# Shaping a minibinder against a bacterial glyoxalase

The target is a bacterial glyoxalase, or possibly one domain of it. Its binding site is a stretch of beta strands bordered by loops, with a mix of hydrophobic and polar side chains.

Target sequence: MKKLFQTSSLVSVLNVSDYTVALTWYSAWLGEPDETPMDGMAEWRIADNAWLQLDATAETVKPSAAIIGVNNLAACRTALLEAGIAVGEIQDWEVVLSCDLHDPDGNQISLAQIISQQ

The binder is an 81-residue miniprotein with four helices.

Starting sequence: SEEEKISPEDYERLVYLFLAGLQAIRNPDAGVNVATLVKQYGFSPEEFEELMEALSERLSPEIQPVFDAVSDYVIRKMEKQ

The two are predicted to dock like this:
Amino acid sequence: MKKLFQTSSLVSVLNVSDYTVALTWYSAWLGEPDETPMDGMAEWRIADNAWLQLDATAETVKPSAAIIGVNNLAACRTALLEAGIAVGEIQDWEVVLSCDLHDPDGNQISLAQIISQQ
Amino acid sequence: SEEEKISPEDYERLVYLFLAGLQAIRNPDAGVNVATLVKQYGFSPEEFEELMEALSERLSPEIQPVFDAVSDYVIRKMEKQ
């Protein structure tokens, strides 16, 4: 099946219950937000055309998940641990290496290093 | 012509679908809708099953059972749609 149209960007939205708590947690590894569109929202540009958005304004807060690709998972995990951020062990699925973070609201972030087909 | 290798684009999508399926199994409260993701990537259930089987055949006996279990979970979710 062929792609019917071109796309230019993606925003992945994570709903959080306490903006200040979540903002502190995400900023500890993502740095200061790149944008703050309105009260209760923060965004980081995690890749050229990809954004991660915190949204504390949603009526319903249900945990969700995101997968973020990285080039060197071991180095990323070491940096997280040095910053005092809890992160799971590296899981080796052969086609991909992954490890998991859980934010204060139970949103799951998987960092993934895809392993090339050889 | 028929190629044995999965295209680089399909490969990346299948790998991410595997991880999304794993997230859904391990944390059902996370709200991951894997059936929707497979459809959004443009895979039919039959095409998804065929490609995941081909990928699974390349994996070690240690990893194959987990990979197949996640693939089966995703297929079951698609059948409920």

All structures and binding outcomes here are computed predictions, with no experimental measurements behind them. Each step mutates the working design, meaning the best design so far, and is compared with it.

## Step 1: Q40E

Binder Gln40, in helix 2, has no stable contact with the target. If the binder carried Q40E, would its predicted binding get stronger?

No, predicted binding would stay about the same. Glu40 finds no partner either, so the added charge probably has little to act on. The working design keeps Gln40.

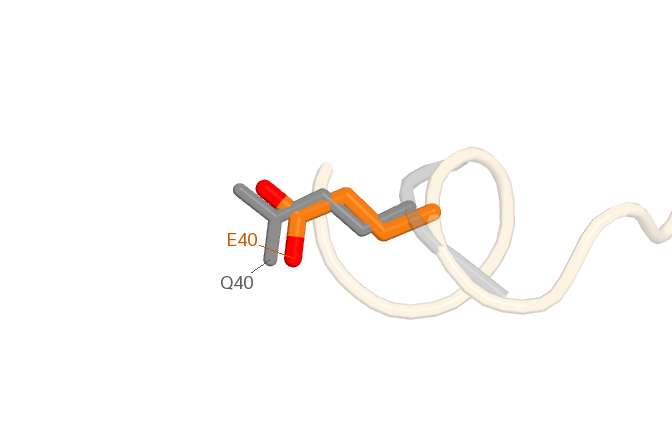
Q40E, with the old side chain gray and the new one orange; target residues, blue in the close-ups, are too distant to appear here. Here and below, any dashes link polar atoms that lie close in one sampled model; the text follows the consensus of the predictions, so the two can differ.

## Step 2: I63A

Binder Ile63, in helix 4, rests against the target's Trp93 and Glu94. Can the I63A variant out-bind the working design in the model?

No, it is predicted to fall short. Ala63 reaches target Glu94 but not Trp93. Binder Phe67 picks up contact with target Trp93 and Val95, apparently without making up for the lost hydrophobic bulk. Ile63 stays.

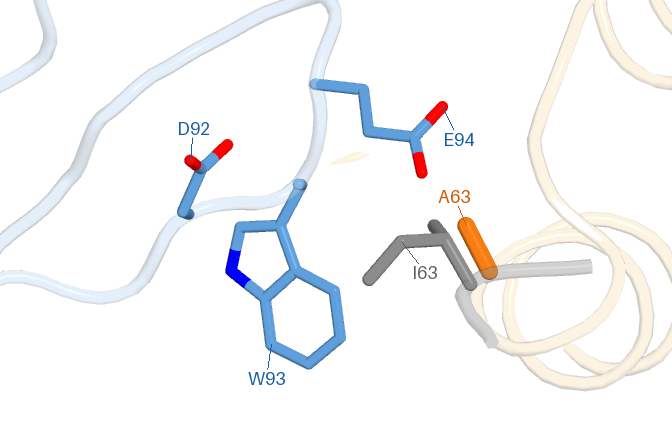
I63A beside target Asp92, Trp93 and Glu94.

## Step 3: Q23L

In helix 1, binder Gln23 hydrogen-bonds to the target's Ser110 and Ala66 backbone, and touches its Ile67 and Gln108. Does Q23L compromise predicted binding?

No, predicted binding is intact. Leu23 gives up the hydrogen bonds and lies against target Ala65 and Gln108, which suggests that nonpolar contact can stand in for them. With no gain, the mutation is set aside.

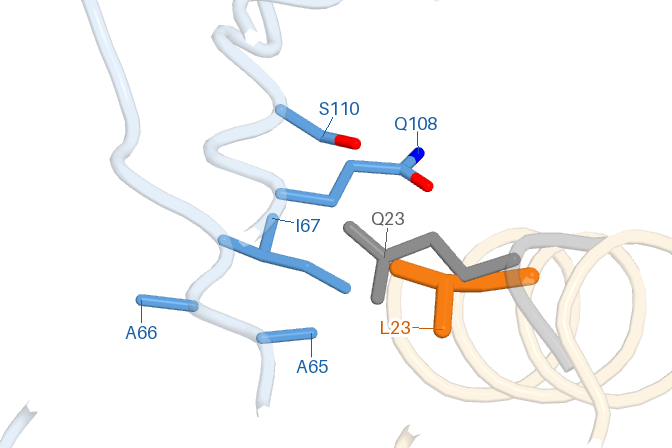
Q23L among target Ala65, Ala66, Ile67, Gln108 and Ser110.

## Step 4: F18Q

Binder Phe18, in helix 1, sits against target Trp93 and Val96. Would F18Q be expected to mature affinity?

No, it erodes predicted affinity. Gln18 makes no lasting contact, binder Leu19 loses target Val96, and binder Gln23 loses its bond to the target backbone. A polar amide is probably a poor substitute for an aromatic ring on this hydrophobic patch. Phe18 stays.

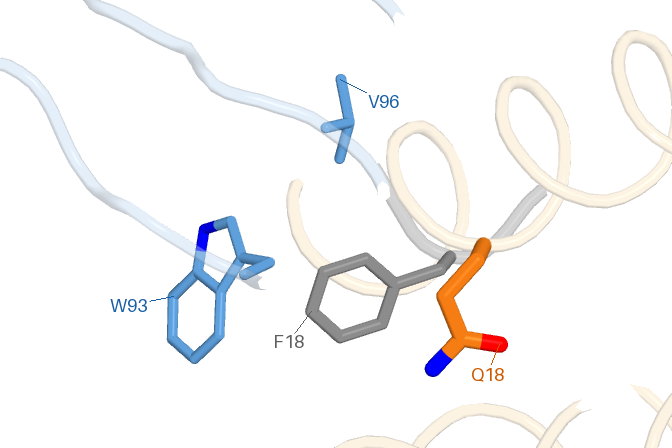
F18Q beside target Trp93 and Val96.

## Step 5: V38I

Binder Val38, in helix 2, makes no consistent contact with the target. With V38I, would modelled binding get stronger?

Yes, it is predicted to get stronger. Ile38 does not engage the target either. Binder Leu19 loses target Val96, binder Gln23 loses its bond to the target backbone, and binder Ala30 leaves target Ser64. These contacts do not explain the gain, though better packing within the binder is one possibility. V38I joins the working design.

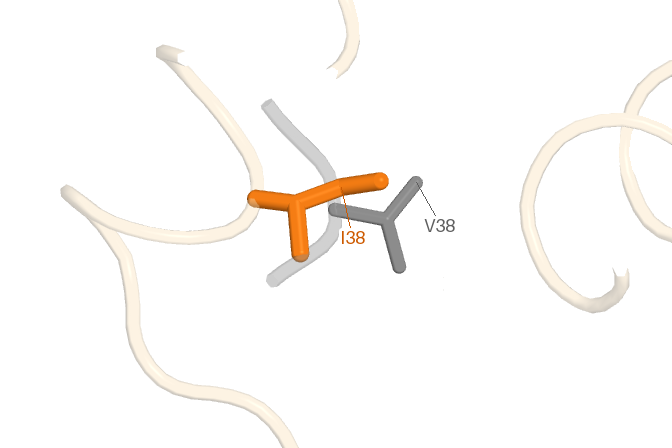
V38I, with no target residue near enough to draw.

## Step 6: Q23N/A30N/T36E

Binder Gln23 now hydrogen-bonds to target Ser110. In the binder's helix 2, Ala30 touches target Gln108, while Thr36 has no regular partner. Can the Q23N/A30N/T36E variant out-bind the working design in the prediction?

Yes, it is predicted to do so. The shorter Asn23 keeps the bond to target Ser110, Asn30 touches target Ala65 and hydrogen-bonds to target Gln108, and Glu36 remains unengaged. The amide at position 30 plausibly suits this polar part of the site, but no mutation can be credited alone. All three are carried forward.

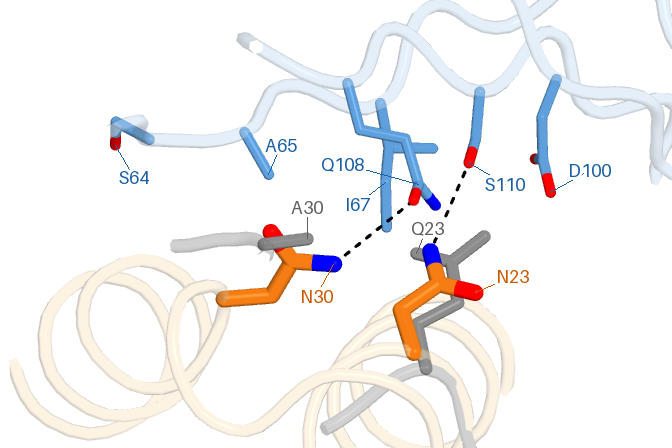
Q23N/A30N near target Ser64, Ala65, Gln108 and Ser110.

## Step 7: E49R

Binder Glu49, in helix 3, has no stable target partner. Does the charge reversal E49R compromise computed binding?

No, computed binding holds. Arg49 also lacks a partner, which may be why either charge is tolerated. Elsewhere, binder Tyr11 gains contact with target Ser116 to no evident benefit. The working design is unchanged.

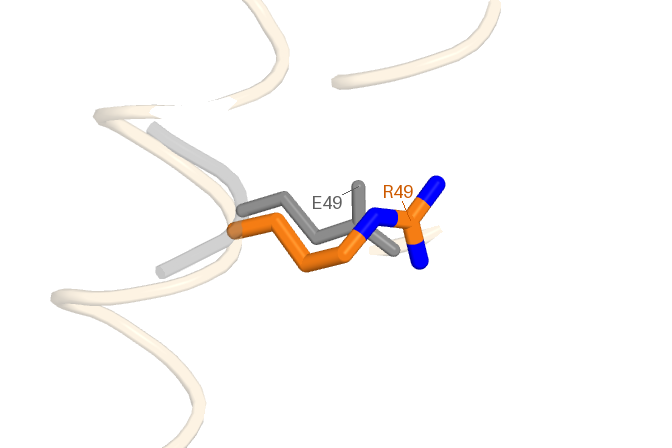
E49R, with no target residue within drawing range.

## Step 8: V15I

Binder Val15, in helix 1, nestles among target Val95, Val96 and Ile114. Would V15I count as an affinity-maturing change in the model?

No, predicted affinity stays flat. Ile15 meets the same residues, and binder Leu19 regains target Val96. The patch seems to accept either branched side chain without rewarding the extra carbon. Val15 is retained.

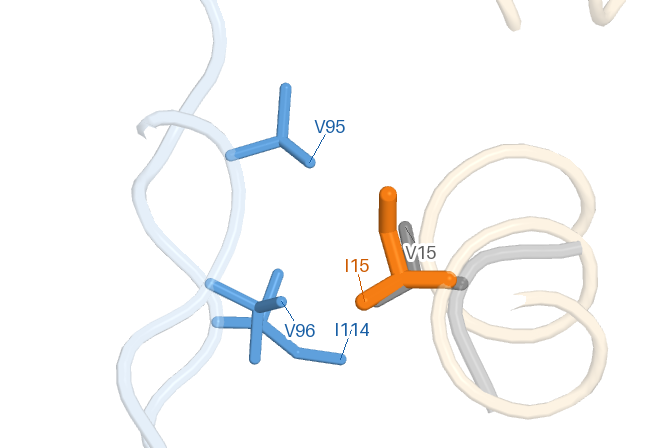
V15I among target Val95, Val96 and Ile114.

## Step 9: V32L

Binder Val32, in helix 2, has no persistent target contact in the working design. If the binder carried V32L, would its predicted binding get stronger?

No, it is predicted to weaken instead. Leu32 only grazes target Ala65. New hydrogen bonds link binder Asn27 to target Gln108 and the backbones of binder Asn30 and target Ser64, while binder Leu55 meets target Val95. These gains leave the decline unexplained, and Val32 stays.

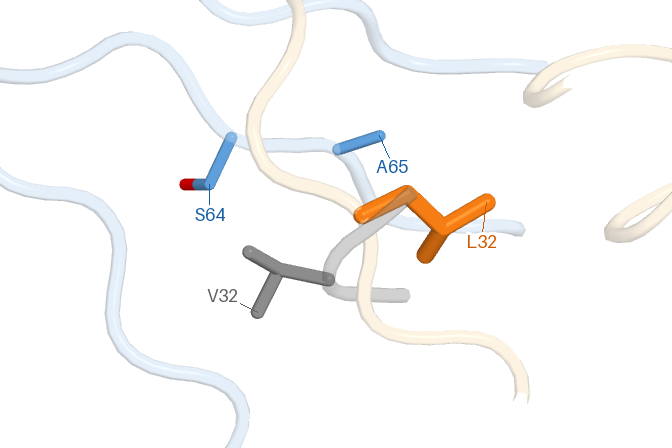
V32L beside target Ser64 and Ala65.

## Step 10: A20V/R26V/E47G

In the binder's helix 1, Ala20 brushes target Ile67 and Arg26 hydrogen-bonds to target Gln91. Its Glu47, in helix 3, just reaches target Met1. Can the A20V/R26V/E47G variant out-bind the working design in the model?

No, its predicted binding falls far short. Val26 loses the hydrogen bond, while Val20 and Gly47 keep only glancing contacts. Added contacts from binder Tyr16, Leu19 and Asn27 do not compensate. The lost bond may matter, as may glycine's tendency to destabilize a helix, but the effects cannot be separated. None of the mutations is kept.

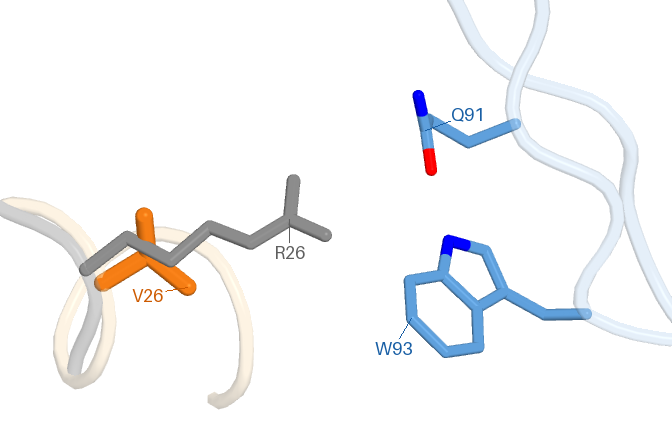
R26V near target Gln91 and Trp93.

## Step 11: E12N/L22I/F67M

In the binder's helix 1, Glu12 leans on target Ile114 and Leu22 on target Trp93. Its Phe67, in helix 4, skims target Val95. Does E12N/L22I/F67M compromise predicted binding?

Yes, predicted binding is compromised. Asn12 and Ile22 keep the old partners, but Met67 has none. Binder Phe18 shifts from target Trp93 and Val96 to Val95, while binder Leu19 and Leu55 gain contacts. Displacing Phe18 could account for the loss, in line with step 4, though no single mutation can be blamed. All three are dropped.

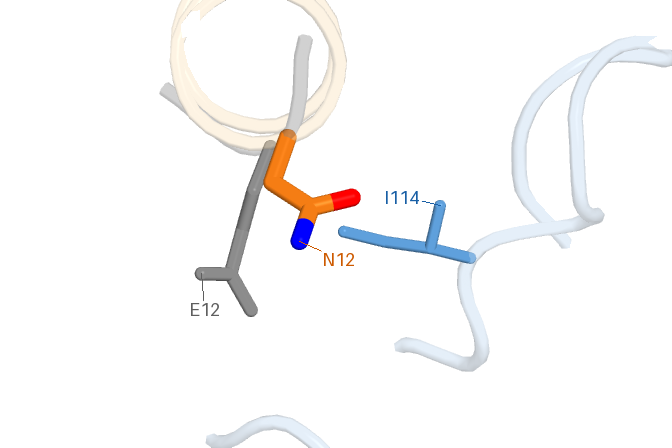
E12N beside target Ile114.

## Step 12: Y16H

Binder Tyr16, in helix 1, spans target Ile67 and Ile114. Would Y16H be expected to mature affinity?

No, it erodes computed affinity. His16 holds target Ile114 but loses Ile67. The smaller, more polar ring appears less able to cover this hydrophobic strand surface, so Tyr16 remains.

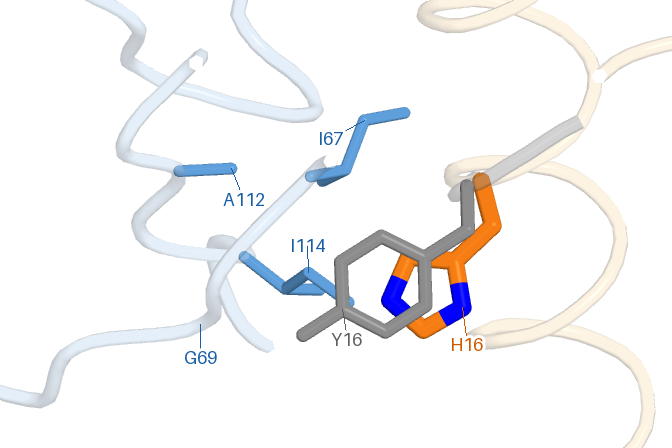
Y16H with target Ile67, Gly69, Ala112 and Ile114.

## Step 13: L19I

Binder Leu19, in helix 1, lies against target Ile67 and Ser98. If the binder carried L19I, would modelled binding get stronger?

No, modelled binding would stay about the same. Ile19 keeps target Ile67 and trades target Ser98 for Val96, and binder Asn33 gains a hydrogen bond to the target's Ala65 backbone. The two isomers seem to fill the space about equally well. Leu19 is retained.

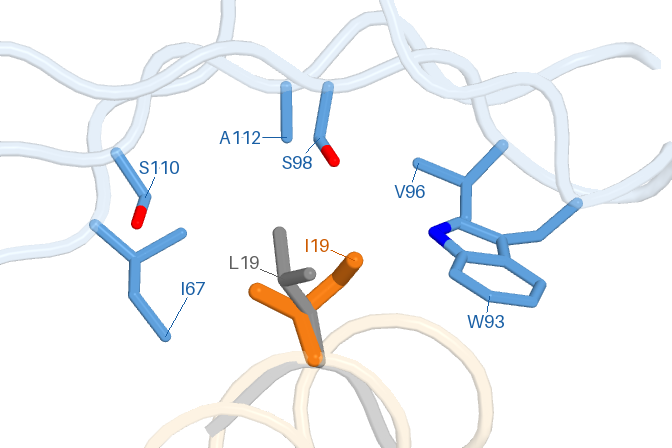
L19I near target Ile67, Val96 and Ser98.

## Step 14: L19M

Binder Leu19 still contacts target Ile67 and Ser98. Can the L19M variant out-bind the working design in the prediction?

No, it is predicted to fall short by a wide margin. Met19 touches target Val96 and Ser98 but loses Ile67. Binder Asn30 also leaves target Ala65, although binder Tyr11 and Tyr16 gain contacts. Since leucine and isoleucine both reach target Ile67, a branched side chain that fits against it may be what counts. L19M is discarded.

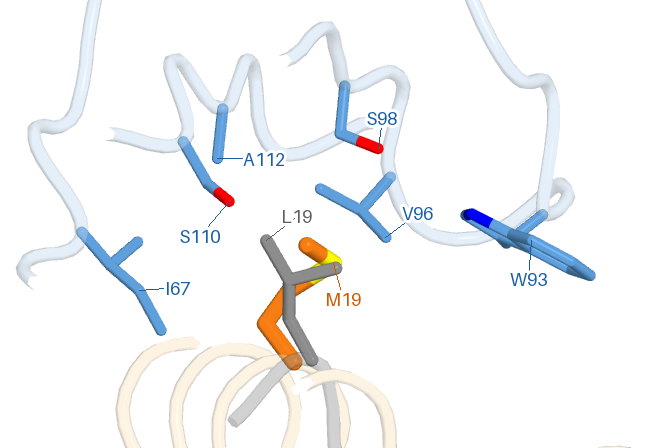
L19M near target Ile67, Val96 and Ser98.

## Step 15: N33L

Binder Asn33, in helix 2, makes only faint contact with target Ala65 and Ile67. Does N33L compromise predicted binding?

It doesn't; it strengthens predicted binding. Leu33 settles onto target Ala65, Ala66 and Ile67. Binder Asn30 shifts its packing from target Ala65 to Gln108, binder Asp29 meets target Pro63, and binder Leu55 meets target Val95. Leucine probably buries a nonpolar patch that the amide covers poorly. N33L enters the working design.

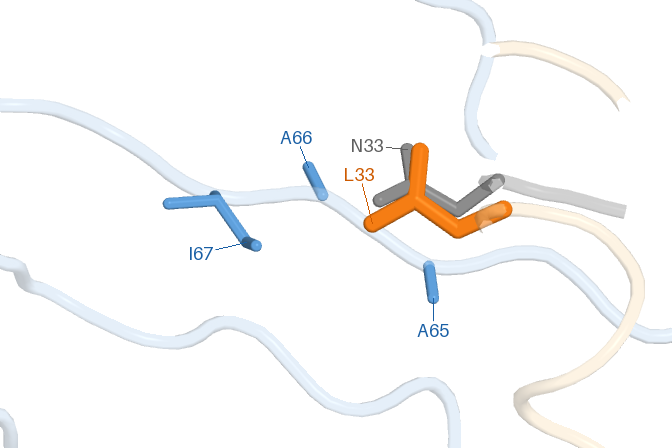
N33L beside target Ala65, Ala66 and Ile67.

## Step 16: L59N

Binder Leu59, in the loop between helices 3 and 4, lightly brushes target Glu94 and Val95. Would L59N count as affinity-maturing in the model?

No, it sharply erodes predicted affinity. Asn59 has no stable contact, binder Asn23 loses a hydrogen bond to target Gln108, and binder Asp29 leaves target Pro63. Binder Arg13 moves away from the like-charged target Lys3, without rescuing the design. Leucine's light contacts hardly explain so large a drop, so it may help hold the binder in shape. Leu59 stays.

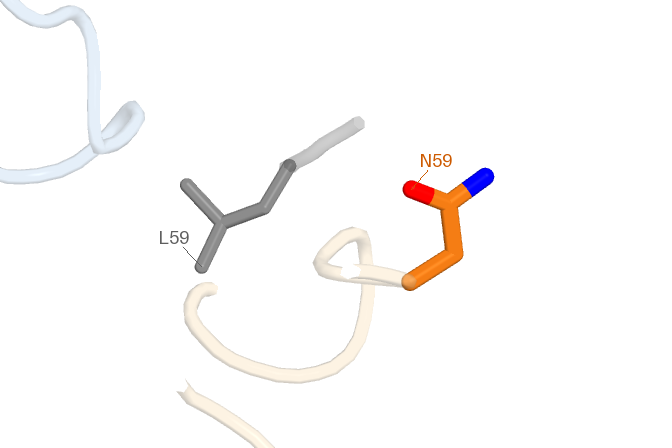
L59N, with the old binder overlaid on the new pose and no target residue close enough to draw.

## Step 17: Y11R/N30L/I63A

Binder Tyr11, in helix 1, contacts the target's Val95, Ile114 and Gln117 and hydrogen-bonds to its Ile115 backbone. Binder Asn30 touches and hydrogen-bonds to target Gln108, and binder Ile63 rests on target Trp93 and Glu94. With Y11R/N30L/I63A, would predicted binding get stronger?

No, predicted binding would weaken instead. Arg11 keeps only the backbone bond, Leu30 touches target Ser64, Ala65 and Gln108 without hydrogen bonding, and Ala63 merely grazes target Glu94. Binder Ile6 and Asn23 also lose bonds to target Gln117 and Gln108, respectively. I63A is unfavorable alone in step 2 and likely contributes, but the other mutations' shares are unknown. None is carried forward.

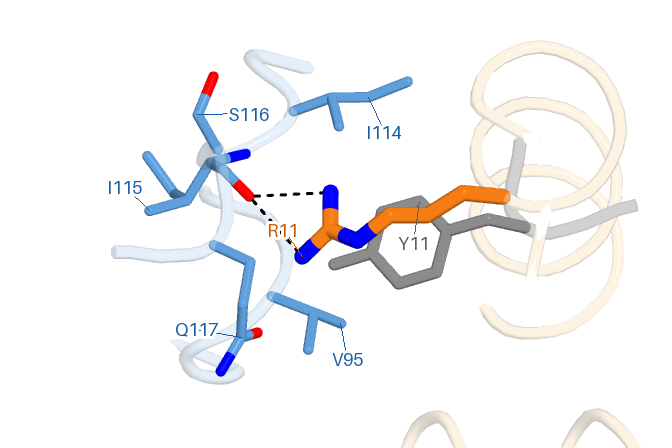
Y11R with target Val95, Ile114, Ile115, Ser116 and Gln117.

## Step 18: S60R

Binder Ser60, in the loop before helix 4, hydrogen-bonds to target Glu94 through both backbone and side chain. Can the S60R variant out-bind the working design in the model?

No, it ties in predicted binding. Arg60 keeps the backbone bond, lies along target Glu94 and forms a salt bridge with target Asp92. However, the serine's side-chain bond disappears, binder Leu55 leaves target Val95, and binder Arg58 loses its bond to target Gln117. Gains and losses may cancel, and Ser60 stays.

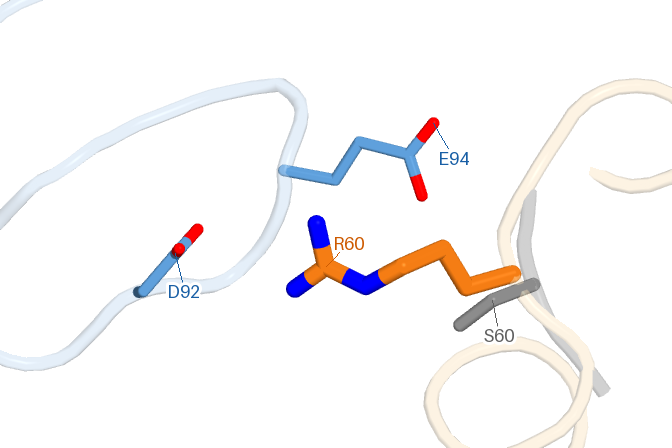
S60R beside target Asp92 and Glu94.

## The final design

The best design is the one reached in step 15, carrying Q23N/A30N/N33L/T36E/V38I. It is predicted to bind far better than the starting design, and its interface is modelled with confidence.

Final sequence: SEEEKISPEDYERLVYLFLAGLNAIRNPDNGVLVAELIKQYGFSPEEFEELMEALSERLSPEIQPVFDAVSDYVIRKMEKQ

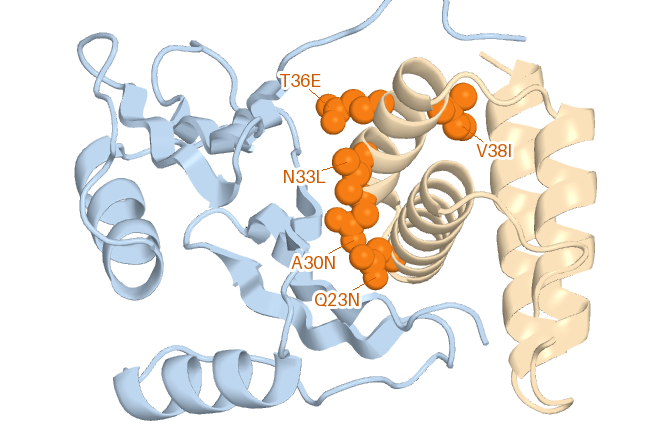
The final complex, with the target pale blue, the binder pale orange and the side chains that differ from the start as orange spheres.

## What this target wants from a binder

The predictions favor a hydrophobic face on helix 1 that covers the target's Ile67, Trp93, Val95, Val96 and Ile114. On the binder, that means large aromatic rings at 16 and 18, valine or isoleucine at 15, and leucine or isoleucine at 19. Binder Leu33 extends the cover over target Ala65 to Ile67, and binder Ile63 flanks target Trp93. Isoleucine at binder position 38 and leucine at 59 are also favored, perhaps for supporting the fold.

Around this center, the favored design pairs binder Asn23 with target Ser110 and Gln108, binder Asn30 with target Gln108, binder Arg26 with target Gln91, and binder Tyr11 with the target's C-terminal stretch. The evidence for these side chains comes from combined mutations, so their individual worth is less certain.

The predictions argue against smaller or more polar residues at binder positions 16, 18, 59 and 63, methionine at 19, and leucine at 32. Charge changes at 40 and 49 and a salt bridge from 60 bring no computed gain. Extra contacts alone are a poor guide, and the clearest predicted benefit at the interface comes from fitting a nonpolar side chain to a nonpolar patch.